# Redesigning a helical binder against the ATP synthase epsilon chain

The target is the epsilon chain of ATP synthase from Lachnospiraceae, a subunit of the enzyme's rotating central stalk.

Target sequence: MEALMQLQIITPDHLMCDESVKMVEMRTAEGEIGVLPGHIPVTVMMAPGVTHITKADGSIRHIAIHDGFVEIQPDKVSIMAEIAEWPEEVDLDRAKAALSRARERITNPGPDTDIARARRAWARAAARIELLTREW

The binder is a 92-residue helical minibinder.

Starting binder sequence: SFIERLYELYEELLELLREAAEEEDPERRRELIEEILKRYVRIMLAVFRRHGFTPELFEQVQKFADAVQQYGSSSIKRVEEAFEAIIAVIRQ

Co-folded model of the target and the binder:
């Protein structure tokens, strides 16, 4: 018998997901974390990245999460994000253009370039591209 | 101001919480809870974007989230106390 936990993914505009799952793998500010039912309570900041959701039937879904945090409880995981995007919501060409612009700012900064902002923009674009192009 | 905007969002959240606490129709209550979730996420992200992710702020936001997610009339006082604690941290 495999244990399940409830996963909610919430943005200011949408409840993206509210379902029972076996596991969630996500990128946090402290590294990648895999969460199974029974995980001790913790709240951490998320980094831009692809979150992997193992559904009750064993299939895996993927969602890009940007700028958010996660509250982990033994029977529930709540992801609260500014932006969460399923694959069908992402425009690959726009993501590639955004990546190129961010890379240029990082590689050839001007005197007033905010490098930290450029790196965050790069990470968001990279997550969108990975969501659409990586073979899972 | 930023704090005035936070209070506006917070008052909307409180109204939904009071309505959900008294709603007897399970489907309507579920709809109210979804609106509550979206509103409190908006508040928390606005706070973090403006003031960063510090341990002191995380602690108060976690208390706020826990109080909000009780969805009952008995928790509304705790929601108010937690929100004011967030405001106190921000005003430092």

The site poses a mixed chemical problem. The target's strands offer hydrophobic surface at Ile10, Leu15, Met45, Phe69, Met80 and Ala81, but charged side chains are scattered among them: Asp13, Glu71, Lys76 and Glu82. A binder has to cover the first group without leaving the second poorly matched. The starting design does most of this with its second helix, where Leu37, Val41, Leu45 and Phe48 supply hydrophobic contacts and Arg42 and Arg49 face target acids. Helix 3 adds a few contacts at the edge.

Every structure and every verdict on binding here is computed; none has been measured in a laboratory.

Each variant below is compared with the running best, which at first is the starting design.

## V41L

The first swap lengthens a hydrophobic side chain in the middle of helix 2. The V41L variant is a far poorer predicted binder, so the starting design remains the running best. Binder Val41 sits against the target's Ile10, Thr11, Pro12 and Met80. With leucine, the model no longer settles on a reliable placement, so no new contacts can be read. Both residues are hydrophobic, so the likelier problem is size: leucine may be too bulky for this spot.

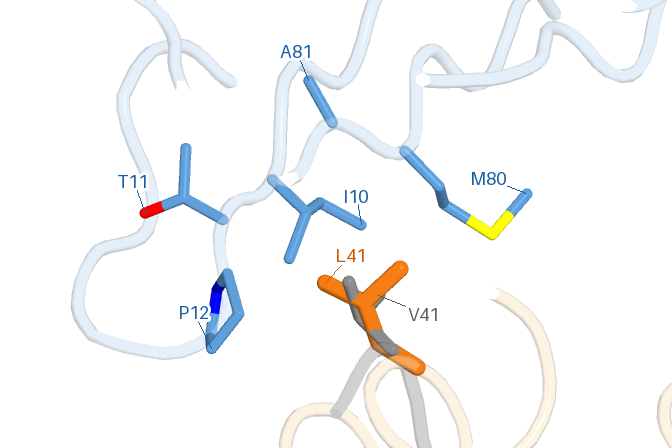
Close-up of V41L, with the old side chain in gray, the new one in orange and target residues including Ile10, Thr11, Pro12 and Met80 in blue. Here and below, any dashes link polar atoms that lie close in one sampled model; the description keeps to bonds found in a majority of the models.

## K38V

This swap replaces a long, charged side chain with a short hydrophobic one. K38V leaves computed binding essentially unchanged, and the running best stays in place. Binder Lys38 lies against the target's Pro12, Asp13 and His14, and Val38 touches the same three. Elsewhere, the salt bridge between binder Arg42 and target Asp13 disappears. The preserved packing may be why losing the lysine's charge costs so little.

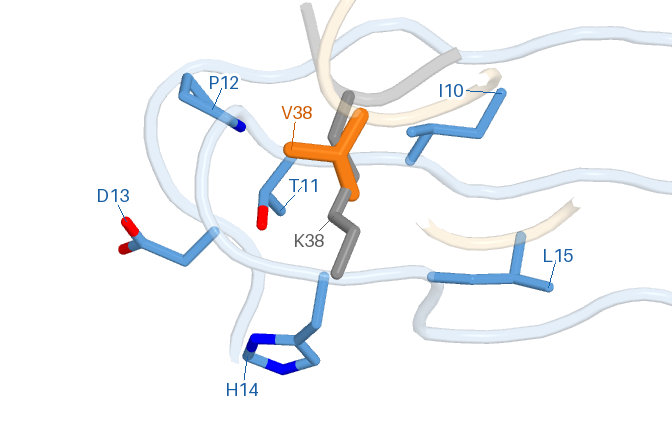
Close-up of K38V beside target residues Pro12, Asp13 and His14.

## E34D

Here the acid stays but its side chain shortens by one carbon. E34D is inferior by the score and is not carried forward. In the running best, binder Glu34 packs against the target's Leu15; Asp34 keeps only a marginal contact with it. Since the charge is the same, lost reach is the probable cause.

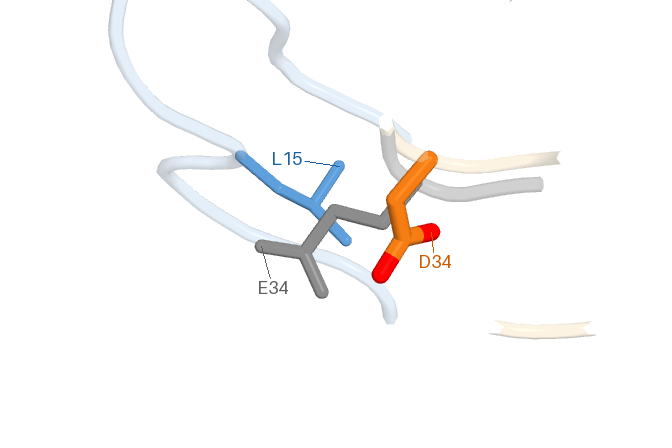
Close-up of E34D and target residue Leu15.

## R42N

This swap exchanges a long, positive side chain for a short, neutral, polar one. With R42N, computed binding goes down sharply, and the running best is kept. Binder Arg42 packs on the target's Pro12, hydrogen-bonds to that residue's backbone and forms a salt bridge with Asp13. The variant gives no dependable pose, so the fate of these contacts is unknown. Asparagine brings neither a positive charge for Asp13 nor much hydrophobic surface for Pro12, which may explain the drop.

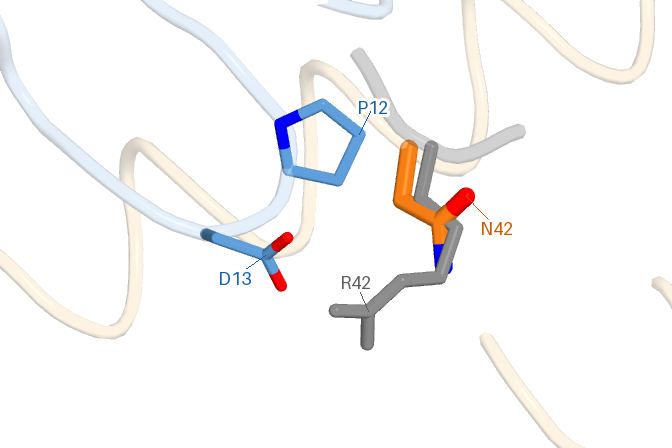
Close-up of R42N near target residues Pro12 and Asp13.

## R42I

The same position now receives a hydrophobic, branched side chain. R42I is predicted to improve binding and becomes the running best. Ile42 still packs on the target's Pro12, although the arginine's hydrogen bond and its salt bridge with Asp13 are gone. Nearby, binder Tyr40 gains packing on target Glu71, while binder Leu45 loses its contact with Pro12. A plausible reading is that hydrophobic contact with the proline is worth more here than the polar links it replaces.

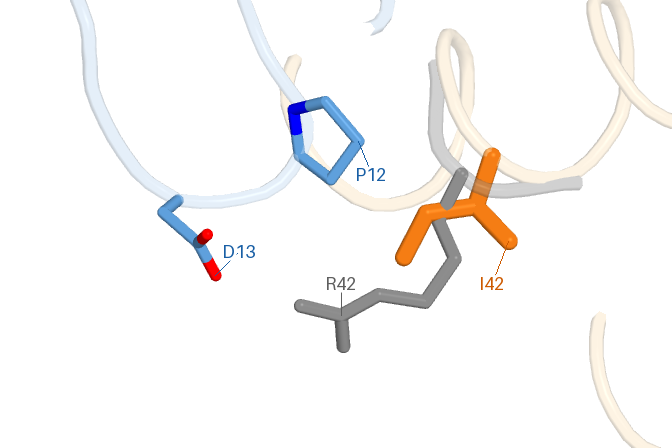
Close-up of R42I near target residues Pro12 and Asp13.

## R49L

This swap removes a positive charge from helix 2 and leaves a hydrophobic side chain. The modelled interface deteriorates badly with R49L, so Arg49 stays. That binder arginine packs on the target's Glu82 and forms a salt bridge with it. The variant's pose is too uncertain to interpret. Leucine cannot answer the glutamate's negative charge, and that is the simplest explanation.

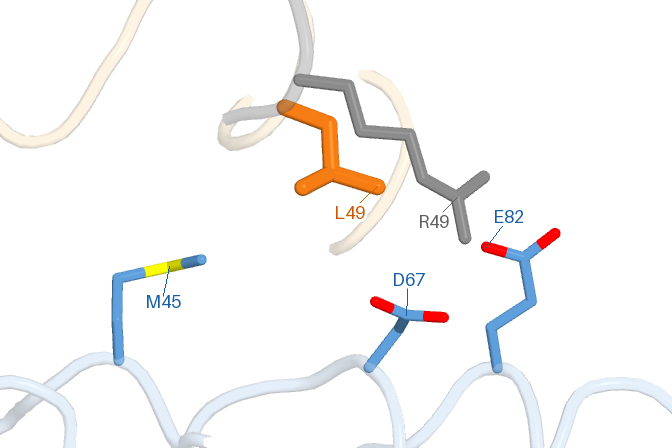
Close-up of R49L with target residues Met45, Asp67 and Glu82.

## R49M

Methionine offers a longer, more flexible hydrophobic chain at the same position. R49M is also predicted to impair binding severely, and the running best does not change. Again, the contact and salt bridge with target Glu82 are the interactions at stake, and again the model finds no trustworthy arrangement. Two different uncharged side chains now fail in the same way, consistent with a need for positive charge at this position.

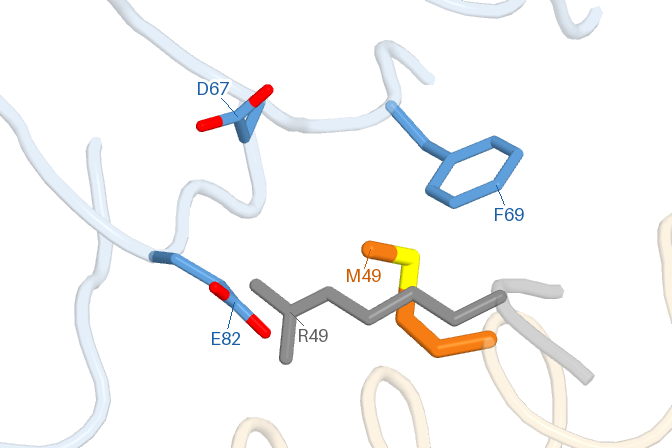
Close-up of R49M with target residues Asp67, Phe69 and Glu82.

## F48S

A large aromatic side chain gives way to a small polar one. F48S is a poorer predicted binder and is set aside. Binder Phe48 packs on the target's Met45 and Phe69; Ser48 reaches only Phe69. Binder Tyr40 also loses its packing on target Glu71, though binder Leu45 picks up Pro12. The loss of hydrophobic, aromatic surface probably outweighs that one gain.

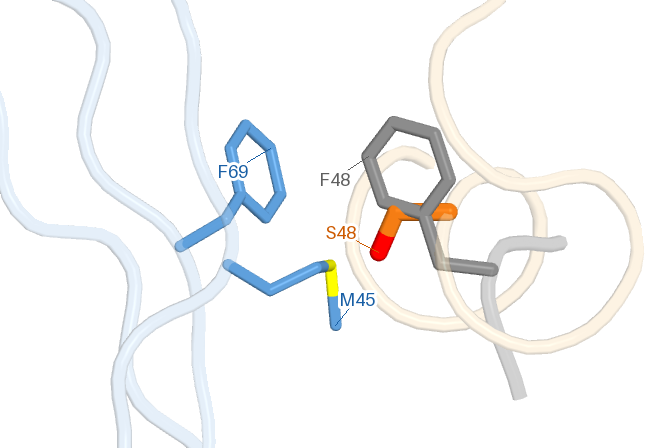
Close-up of F48S against target residues Met45 and Phe69.

## L45A

This swap trims a hydrophobic side chain to a single methyl group. By the score, L45A is far inferior, and Leu45 is retained. In the running best, this binder leucine packs on the target's Phe69 and Glu82. The variant yields no pose firm enough to show what replaces those contacts. Alanine is still nonpolar, so the likely deficit is the volume needed to fill the space.

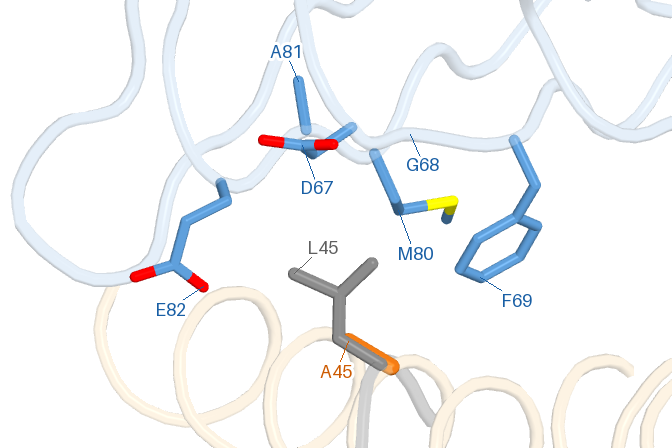
Close-up of L45A, laid onto the earlier design's pose, with target residues including Phe69, Met80, Ala81 and Glu82.

## V41T

Position 41 is revisited, this time with a polar hydroxyl in a side chain about the size of valine. Computed binding goes up with V41T, which becomes the running best. Thr41 keeps the contacts with the target's Ile10, Thr11 and Met80 but gives up Pro12, which binder Leu45 now covers. The similar size may explain why threonine is tolerated where leucine is not; the contacts do not clearly show why it surpasses valine.

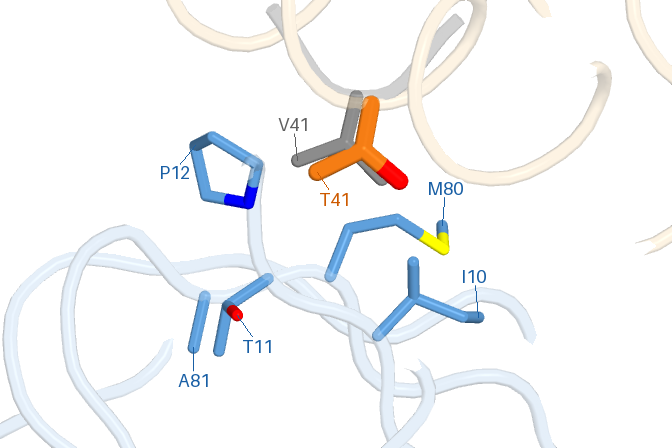
Close-up of V41T among target residues Ile10, Thr11, Pro12 and Met80.

## A65S

On helix 3, a methyl side chain gains a hydroxyl. The modelled interface improves with A65S, and the swap is carried forward. Binder Ala65 makes only marginal contact with the target's Glu71, whereas Ser65 forms a hydrogen bond with it. That added polar interaction with a charged residue is the probable source of the gain.

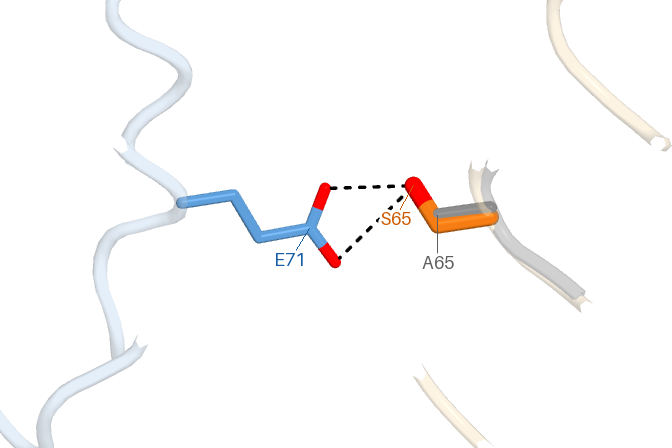
Close-up of A65S beside target residue Glu71.

## F58G

This swap removes an entire aromatic side chain from helix 3. F58G is superior by the score and becomes the running best. Binder Phe58 packs on the target's Thr43, while Gly58 has no lasting contact with the target. The contacts therefore do not explain the improvement; they show only that this one is dispensable in the model.

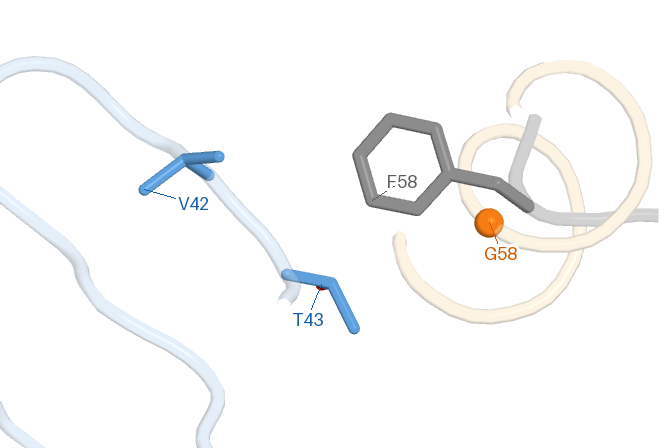
Close-up of F58G near target residues Val42 and Thr43.

## D66N

An acid is exchanged for its neutral amide counterpart of nearly the same size. D66N makes no real difference to predicted binding, so Asp66 stays. Both side chains hydrogen-bond to the target's Gln73. Keeping that interaction may be why the missing charge matters so little.

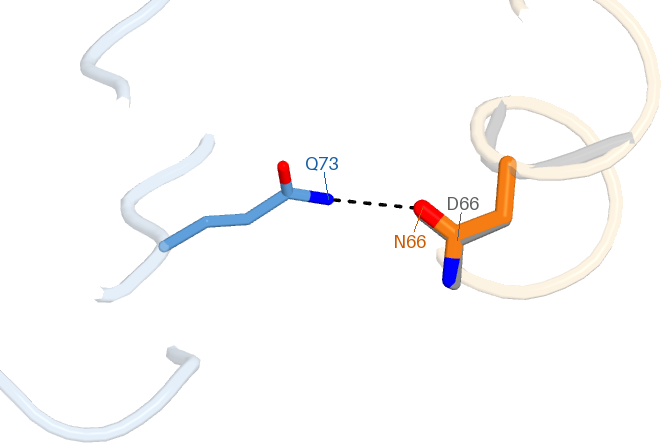
Close-up of D66N and target residue Gln73.

## Y40D

This swap puts a short, negative side chain in place of a large aromatic one. Y40D is predicted to weaken binding greatly, and the running best stands. Binder Tyr40 packs on the target's Glu71 and Met80 and hydrogen-bonds to Glu71; Asp40 makes no stable contact. New contacts form elsewhere, from binder Leu37 to Leu15, Met44 to Met80 and Gln62 to Glu71, but they do not compensate. Aspartate lacks the aromatic surface, and its charge is unfavorable near a glutamate.

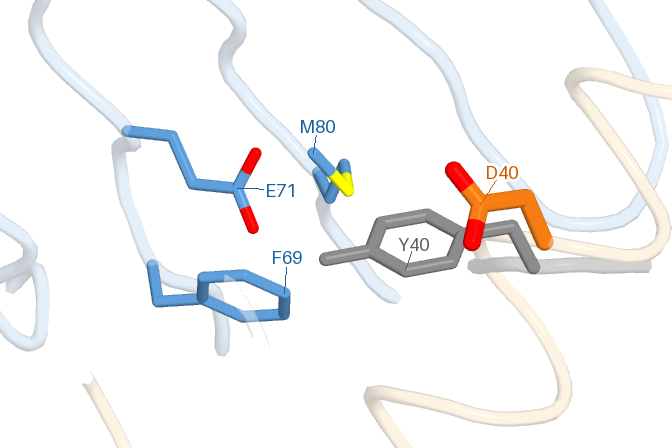
Close-up of Y40D with target residues Phe69, Glu71 and Met80.

## Q69R

A neutral polar side chain becomes a longer, positive one. Q69R scores level with the running best and does not replace it. Binder Gln69 hydrogen-bonds to the target's Lys76. Arg69 instead hydrogen-bonds to Gln8 and Ser78 and forms a salt bridge with Glu71, but it also lies close to the like-charged Lys76. That repulsion may cancel the benefit of the new contacts.

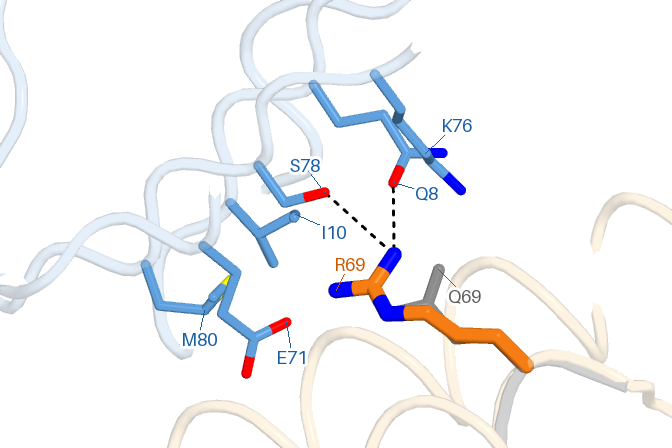
Close-up of Q69R among target residues Gln8, Glu71, Lys76 and Ser78.

## S65Y

The recently introduced serine is now replaced by a large aromatic residue with its own hydroxyl. S65Y leaves the computed result about where it was, and Ser65 is kept. Binder Ser65 hydrogen-bonds to the target's Glu71. Tyr65 packs on Glu71 and Ser78 and hydrogen-bonds to Ser78, while binder Tyr40 loses its packing on Glu71. Gains and losses appear to balance.

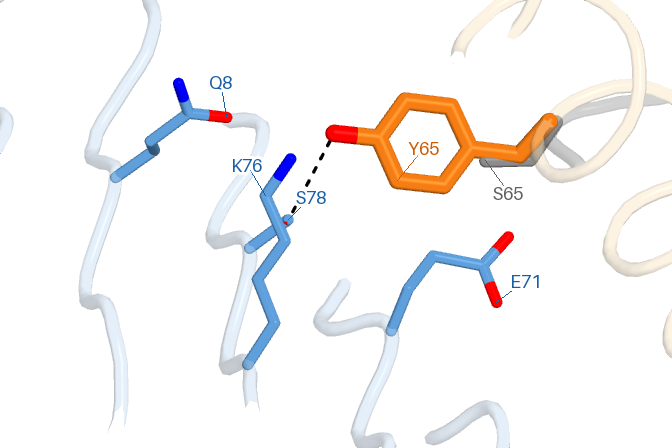
Close-up of S65Y with target residues Glu71, Lys76 and Ser78.

## The final design

The overall best is the F58G variant, which carries R42I, V41T, A65S and F58G together. It is a far better predicted binder than the starting design, and its interface is modelled with confidence.

Final binder sequence: SFIERLYELYEELLELLREAAEEEDPERRRELIEEILKRYTIIMLAVFRRHGFTPELGEQVQKFSDAVQQYGSSSIKRVEEAFEAIIAVIRQ

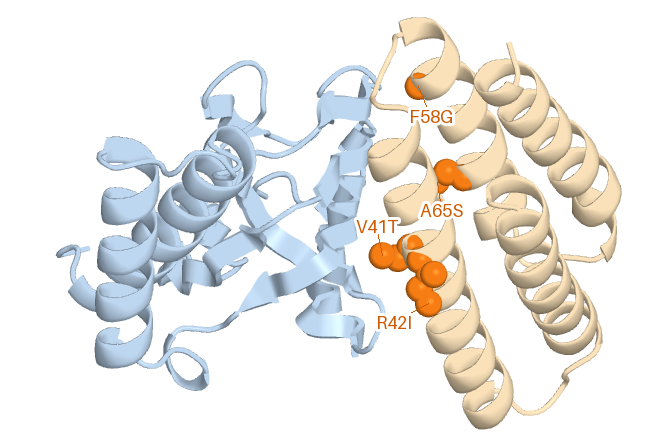
The whole final complex, with the target in pale blue, the binder in pale orange and the side chains that differ from the start as orange spheres.

## What this target wants from a binder

The predictions favor a second helix that carries most of the interface. Position 45 needs a full-sized hydrophobic side chain such as leucine, and position 48 favors phenylalanine against Met45 and Phe69. Position 40 favors tyrosine, which combines aromatic surface with a hydrogen bond to Glu71. Position 49 appears to need a positive charge opposite Glu82. Position 41 suits a compact, branched residue, with threonine ahead of valine, while position 42 favors isoleucine against Pro12. Glutamate at position 34 has the reach that aspartate lacks.

Helix 3 plays a smaller, polar part. Serine at position 65 is favored over alanine, and tyrosine does about as well as serine. Positions 38, 66 and 69 tolerate the swaps tried, and glycine is preferred to phenylalanine at position 58 for reasons the contacts leave open.

The predictions advise against extra bulk at position 41, trimming at position 45, uncharged replacements at position 49 and an acid at position 40, close to Glu71.